# Designing a nanobody against a damage-inducible protein

How does a binder cover a surface where hydrophobic side chains lie beside charged ones? Burying the former releases ordered water, while burying the latter costs energy unless a polar partner is supplied. This site on a damage-inducible protein from the PVC group of bacteria poses that problem. All structures and effects described here are computed by a structural model and remain plausible but untested.

Target sequence: MVVETSRFGKDLERQLRRGRDPRRFAAVMRLLVARQTLPAALRDHALTGPWSGCRDCHVEPDWILIYEVTPTELILHRTGTHSDLF

Starting nanobody: QVQLVESGGGLVQPGGSLRLSCAASGSNFGINIRGWYRQAPGEQRESVASMWGSVPLEYADSVKGRFTISRDNAKNTVALQMNSLKPEDTAVYYCHATEFDDGSSTDYWGQGTQVTVSS

In silico complex, binder last:
């Protein structure tokens, strides 16, 4: 099951208002749902510190998706530029 | 299983407005994409509007500025407000939903509602 935080919805809306291509987001979501190894271009990697247990992938070079995979859920936490999130 | 039921179609004059509504039953928090498609006689079904959660994702170029997709989470419904209707908008409109579940995705479709724009 894919779930999202309330903050994620606001984050996504902001990126779309900035002119980001929603088709790129949809494409990444299909890959994440498939739970297969992501293409190297997405630079998927585990996060540490405050985001321990979460992963980071790049919808675009400066459009980051922070997410978490549990046995039952794919949790969308945040999305935005590096400056927005870190 | 998710069942989708459309309402709000009908006959309207050019320049008029209609509001389509789509209620989902049996659905819950697993549906991430909802939208509207349409199909005119002899044409392929085309996407009209879509949203992720409560965030509109895309509109067809031919409807931008005239149509607005929205969601009422309390009633588990998605609506399509159609303003400034043109004869070219005449079609059967289908509610669509995608449920993402553990490694797969499932598409659901309503039965369709006729929208006719004619003087």
């Amino acid at each position: 099951m894919v779930v999202e935080t309330s903050r994620f919805g606001k984050d996504l809306e902001r990126q779309l208002r900035r002119g980001r291509d929603p088709r790129r987001f949809a494409a990444v979501m299909r890959l994440l749902v498939a739970r297969q190894t992501l293409p190297a271009a997405l630079r998927d990697h585990a996060l540490t510190g405050p985001w321990s247990g979460c992963r980071d992938c790049h919808v675009e070079p400066d459009w980051i998706l922070i997410y978490e995979v549990t046995p039952t859920e794919l949790i969308l936490h945040r999305t935005g530029t590096h400056s927005d999130l870190f | 299983q998710v069942q989708l039921v459309e309402s709000g179609g009908g006959l309207v004059q050019p320049g008029g407005s209609l509001r389509l509504s789509c209620a989902a039953s049996g659905s819950n928090f697993g549906i991430n994409i909802r939208g509207w498609y349409r199909q005119a006689p002899g044409e392929q079904r085309e996407s009209v509007a879509s949203m992720w959660g409560s965030v509109p994702l895309e509109y067809a170029d031919s409807v931008k500025g005239r149509f607005t997709i929205s969601r009422d989470n309390a009633k588990n419904t998605v609506a399509l407000q159609m303003n400034s209707l043109k004869p070219e908008d005449t079609a059967v409109y289908y509610c669509h939903a995608t449920e993402f579940d553990d490694g797969s995705s499932t598409d659901y479709w309503g039965q369709g509602t006729q929208v006719t724009v004619s003087s």

Numbering is sequential along each chain, with no antibody scheme applied. At the start, binder W52 in CDR2 rests among target V2, L12, F25, M29 and L76. CDR1 meets the target's N-terminus, and CDR3 lies against target V33. Each trial mutates the template, meaning the best design so far.

## Trial 1: D to S at position 102

As I read the prediction, this mutation is a non-event for binding. In CDR3, D102 only grazes target M1 and R35, and serine likewise grazes target V33 and R35, so little seems at stake. The template stays.

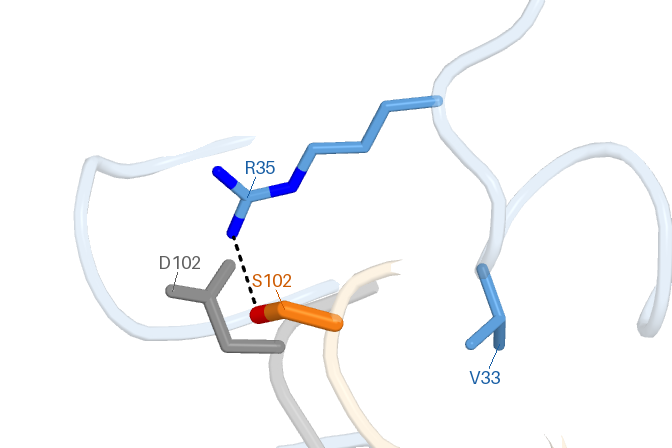
D to S at position 102 near target V33 and R35, with the old side chain gray, the new one orange and target residues blue. Throughout, dashed lines are the polar contacts of just the one model drawn; the description keeps to bonds found in a majority of the models.

## Trial 2: F to W at position 29, G to S at position 103

When introduced together, these mutations impair predicted binding. In the template, F29 of CDR1 leans on target M1, and G103 of CDR3 shares a backbone hydrogen bond with target V33. The variant cannot be placed reliably, so the cause is unresolved, and both mutations are dropped.

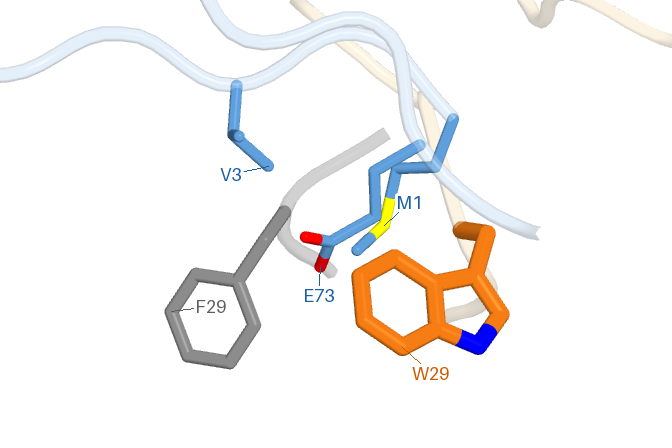
F to W at position 29, overlaid on the template's pose, with target M1, V3 and E73.

## Trial 3: P to V at position 56

Under this mutation, predicted affinity moves sharply upward. Proline and valine both merely brush target L16, so direct contact does not explain the gain. Binder W52, however, now packs against target E4. Removing proline's backbone constraint may let CDR2 settle better. V56 enters the template.

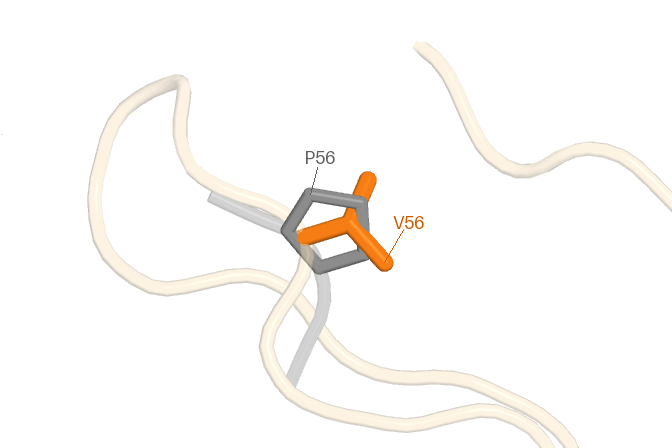
P to V at position 56, with no target residue near enough to draw.

## Trial 4: T to W at position 98, G to F at position 103

Consider this CDR3 pair: relative to the template, computed affinity is neither raised nor lowered. W98 presses on target M29 and R30, where threonine only skimmed R30. F103 exchanges the backbone bond to target V33 for packing against target R35.

Elsewhere, binder I31 gains contacts while N32 and W52 lose some. The changes may cancel, and the template stands.

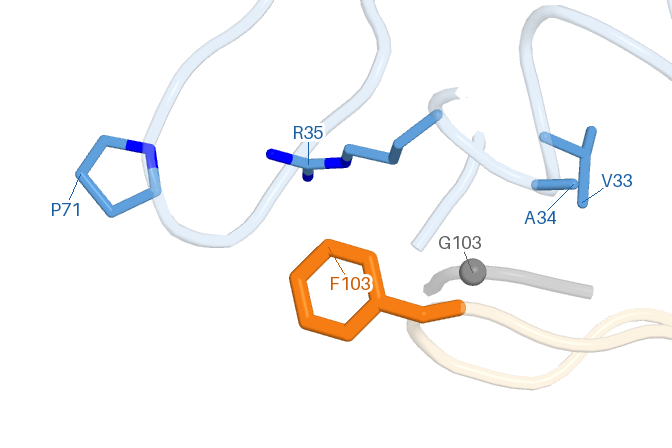
G to F at position 103, with target V33, A34, R35 and P71.

## Trial 5: I to Y at position 33, D to Q at position 101

For this variant, predicted affinity falls. In CDR1, I33 lightly touches target A26, whereas tyrosine finds no lasting partner. Binder position 101 stays on the fringe of target V33. These faint contacts do not explain the loss, and neither mutation is kept.

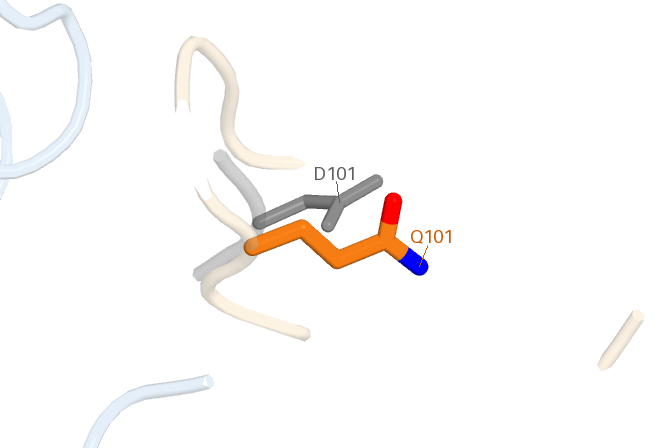
D to Q at position 101, with no target residue within drawing range.

## Trial 6: N to K at position 32, W to F at position 52

Looking at this pair, the predicted binding verdict is favorable. K32 replaces asparagine's hydrogen bond to the target V2 backbone with a salt bridge to target E4, while resting against V2. F52 loses tryptophan's hydrogen bond to E4 but remains against target L12, F25 and L76.

The pair plausibly divides the labor, with lysine serving the charge and phenylalanine the hydrophobic patch, though neither is tested alone. Binder T98 also gains a hydrogen bond to target R30, while binder D102 loses a salt bridge to target R35. Both mutations join the template.

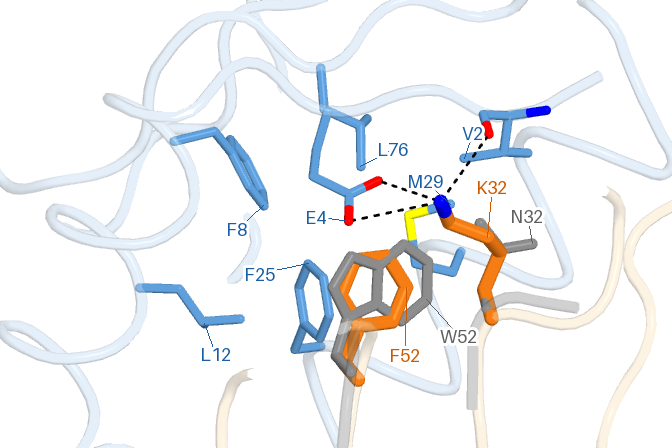
N to K at position 32 and W to F at position 52, with target V2, E4, L12, F25 and L76.

## Trial 7: E to Y at position 58, G to R at position 103

The way I see it, this pair is a large predicted loss for binding. The template sets E58 of CDR2 against target P22 and bonds G103 to the target V33 backbone. With no dependable placement for the variant, neither mutation can be singled out. The template is unchanged.

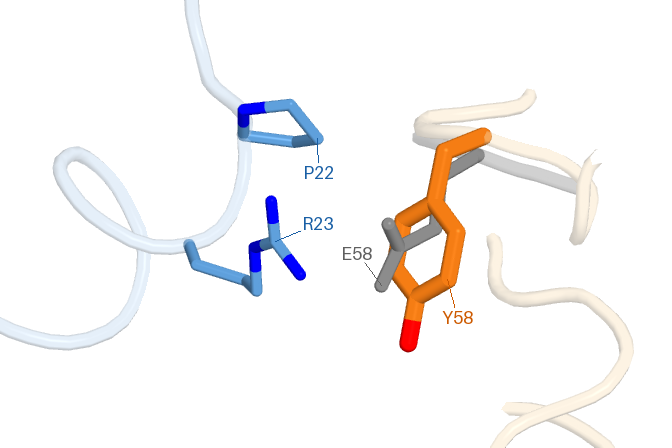
E to Y at position 58, overlaid on the template's pose, with target P22 and R23.

## Trial 8: F to R at position 52, G to P at position 103

Introduced into this binder, these mutations severely impair modelled binding. Arginine would bring a charge among target L12, F25 and L76. Proline would restrict the backbone that bonds to target V33. Either could hurt, but the variant's position is uncertain, so these are inferences. Both are discarded.

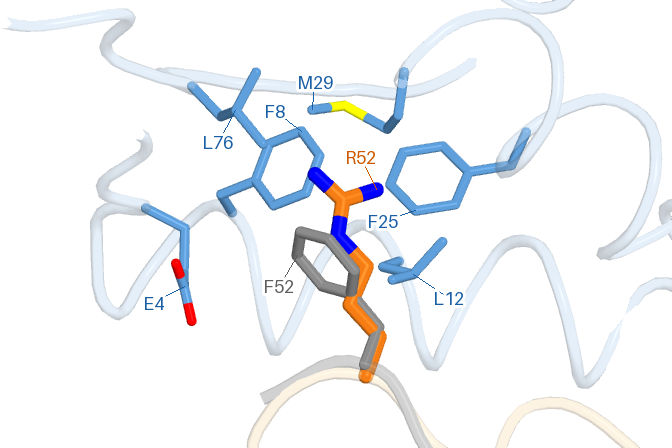
F to R at position 52, overlaid on the template's pose, with target E4, L12, F25, M29 and L76.

## Trial 9: R to M at position 34, G to R at position 103

Under these mutations, expected affinity moves upward. Binder position 34 in CDR1 has no persistent target contact before or after. R103 gives up the backbone bond to target V33 and lies against target R35, despite their like charges.

Binder D102 regains its salt bridge to R35, which may offset the repulsion. R103 also appeared in trial 7, so its accompanying mutation seems to matter. M34 and R103 both enter the template.

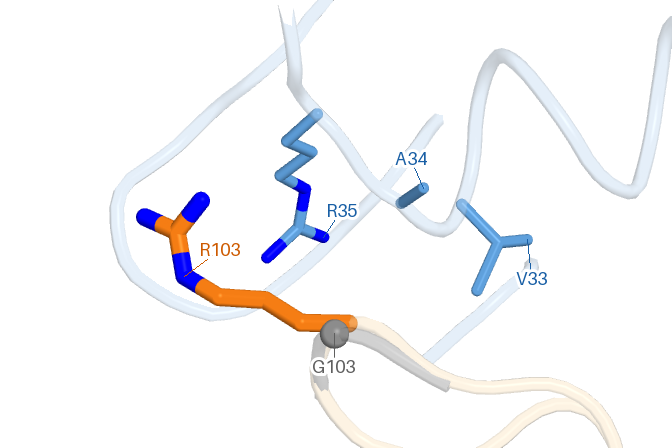
G to R at position 103, with target V33, A34 and R35.

## Trial 10: G to K at position 53, D to W at position 102

Consider these mutations: predicted affinity is greatly lowered. K53 in CDR2 packs against target E4, which glycine hardly reached, but forms no salt bridge. W102 replaces the salt bridge to target R35 with packing alone.

Binder F52, T98 and F100 also lose contacts with target L76, R30 and V2, respectively, suggesting that added bulk shifts the interface. The template stays.

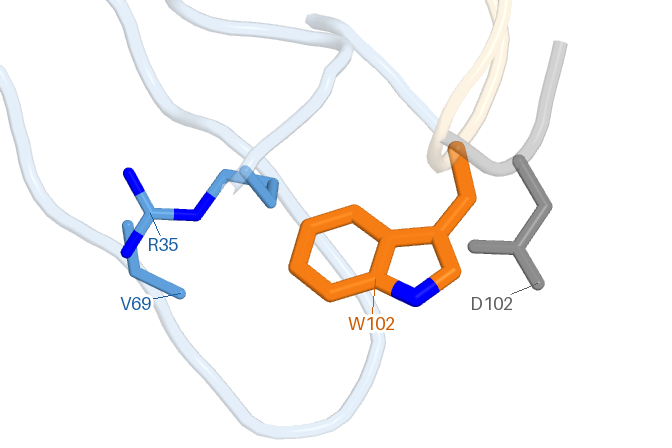
D to W at position 102, with target R35 and V69.

## Trial 11: S to T at position 105

For this CDR3 variant, computed affinity stays level. Serine's hydrogen bond to target R30 gives way to packing, and binder T98 loses its bond to the same arginine. These bonds therefore appear replaceable, at least by a small residue's packing. The template retains serine.

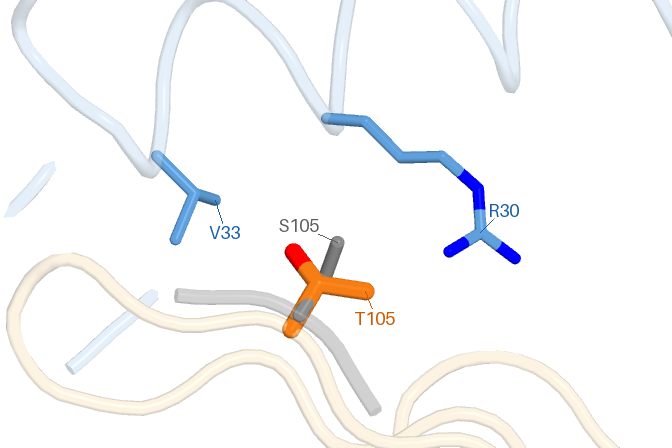
S to T at position 105, with target R30 and V33.

## Trial 12: E to Q at position 58, S to L at position 104

Looking at these mutations, the modelled binding verdict is neutral. Q58 loosens the contact with target P22, and L104, like serine, only skims target V33. Both positions seem peripheral, and neither mutation is carried forward.

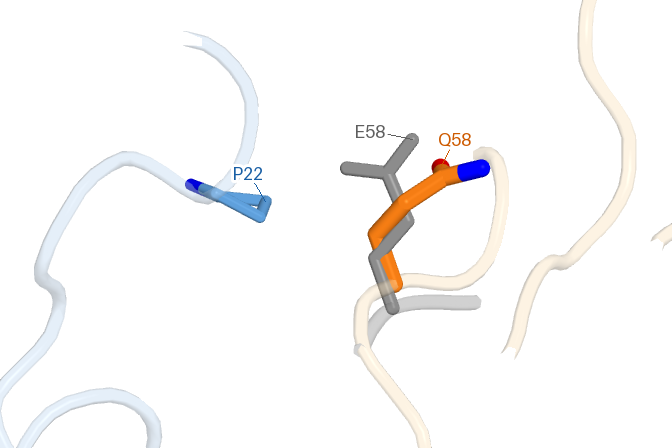
E to Q at position 58, with target P22.

## Trial 13: V to Y at position 56, S to T at position 105

I read this pair as a large loss for predicted binding. T105 again packs against target R30, with the same hydrogen bonds lost. Since that mutation was neutral alone, suspicion falls on Y56. Like valine, it scarcely touches target L16, so contacts offer no explanation, although its bulk may disturb CDR2. Neither is kept.

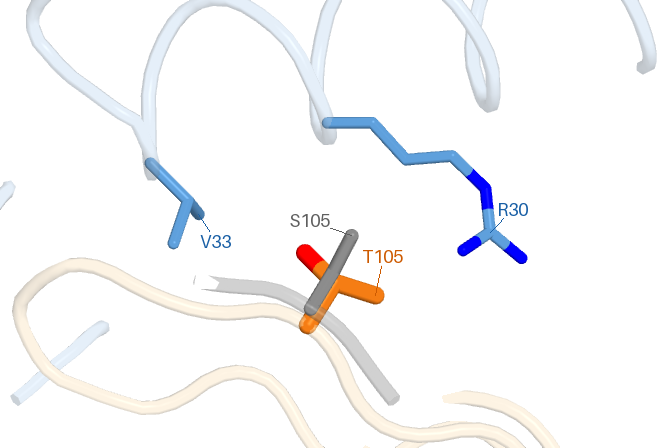
S to T at position 105 in the double mutant, with target R30 and V33.

## Trial 14: F to L at position 100, R to K at position 103

When introduced together, these CDR3 mutations impair predicted binding. F100 spans target V2, M29, R30 and V33, whereas leucine holds only V33. K103 stays against target R35 and restores the backbone bond to V33. The lost ring is thus the likelier cause, though it is not isolated. The template stands.

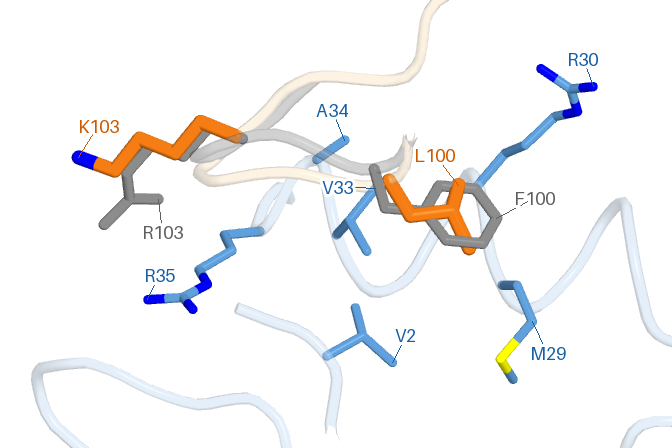
F to L at position 100 and R to K at position 103, with target V2, M29, R30, V33 and R35.

## Trial 15: V to I at position 56, L to P at position 57

Under this pair, modelled affinity moves steeply downward. In the template, V56 brushes target L16 and L57 rests on target P22. Proline might distort CDR2, but the variant has no trustworthy placement in which to check this. Both mutations are dropped.

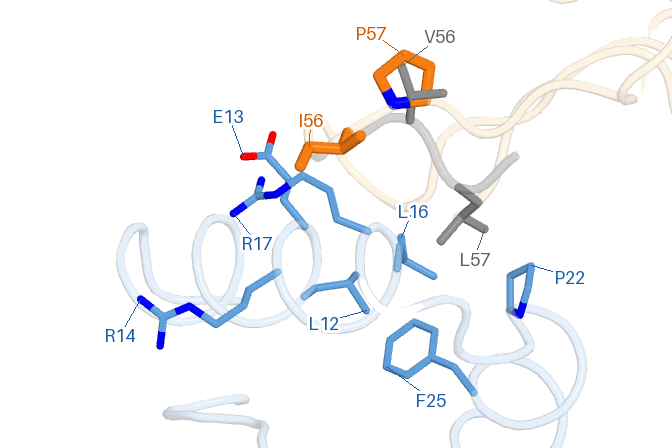
V to I at position 56 and L to P at position 57, overlaid on the template's pose, with target L12, L16, P22 and F25.

## Trial 16: F to A at position 100, S to Y at position 105

Consider this combination: expected affinity is lowered substantially. Of phenylalanine's partners, alanine retains only target V33. Y105 covers target M29, R30 and V33, but the hydrogen bonds from binder positions 98 and 105 to R30 disappear. A ring at 105 apparently cannot stand in for one at 100. The template stays.

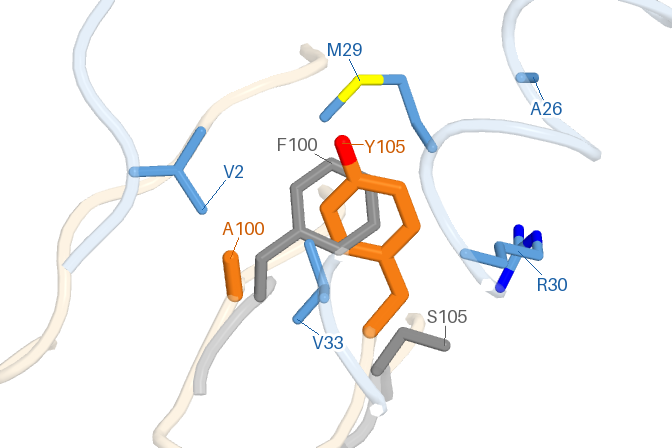
F to A at position 100 and S to Y at position 105, with target V2, M29, R30 and V33.

## Trial 17: R to Y at position 103, D to S at position 107

For this CDR3 variant, predicted affinity falls sharply. Y103 removes the like-charge pairing and hydrogen-bonds to target R35, but binder D102 loses its salt bridge there. S107 abandons aspartate's salt bridge to target R30, and binder T98's bond goes too. Leaving both target arginines without their acidic partners probably outweighs the new bond. Neither mutation is kept.

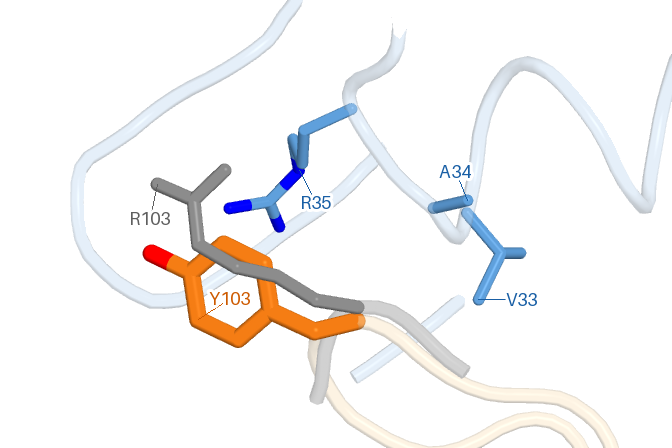
R to Y at position 103, with target V33, A34 and R35.

## Trial 18: E to V at position 58, S to W at position 105

Looking at this pair, the computed binding verdict is strongly unfavorable. V58 keeps little of glutamate's contact with target P22. W105 lies against target M29 and R30, while the hydrogen bonds from binder positions 98 and 105 vanish. Threonine lost those bonds without penalty, so bulk at 105 or the mutation at 58 may be responsible. The template is unchanged.

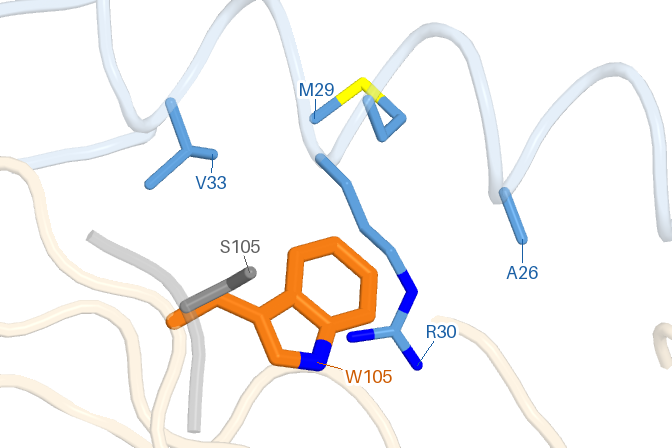
S to W at position 105, with target A26, M29, R30 and V33.

## The resulting design

The best design comes from trial 9 and is predicted to bind far better than the start, with a confidently modelled interface. It carries K32, M34, F52, V56 and R103.

Final sequence: QVQLVESGGGLVQPGGSLRLSCAASGSNFGIKIMGWYRQAPGEQRESVASMFGSVVLEYADSVKGRFTISRDNAKNTVALQMNSLKPEDTAVYYCHATEFDDRSSTDYWGQGTQVTVSS

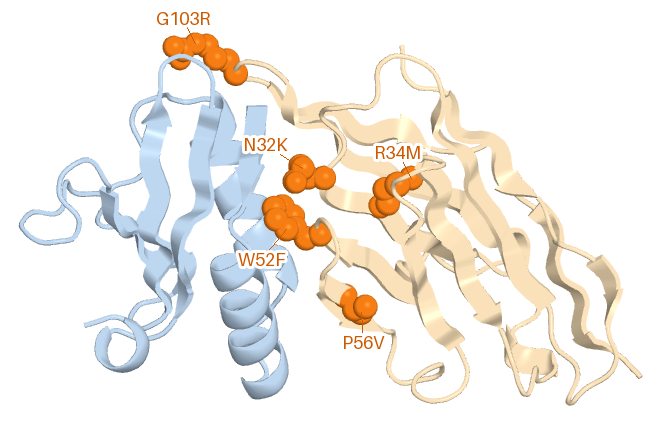
The final complex, with the target pale blue, the binder pale orange and side chains that differ from the start as orange spheres.

## What this target wants from a binder

The predictions favor aromatic packing flanked by complementary charges. Binder F52 covers target L12, F25, M29 and L76, while F100 spans target V2, M29, R30 and V33. Aliphatic binder residues V55 and L57 extend the packing. Around them, the favored arrangement has a positive side chain at binder position 32 for target E4, and acidic ones at 102 and 107 for target R35 and R30.

The predictions also favor valine at binder position 56, despite its minimal contact, and a small residue such as serine or threonine at 105. They argue against charge at 52, proline at 56 or 57, smaller side chains at 100, large rings at 56 or 105, and losing both salt bridges to the target's arginines. Most of these cautions rest on paired mutations, so each residue's share remains an inference.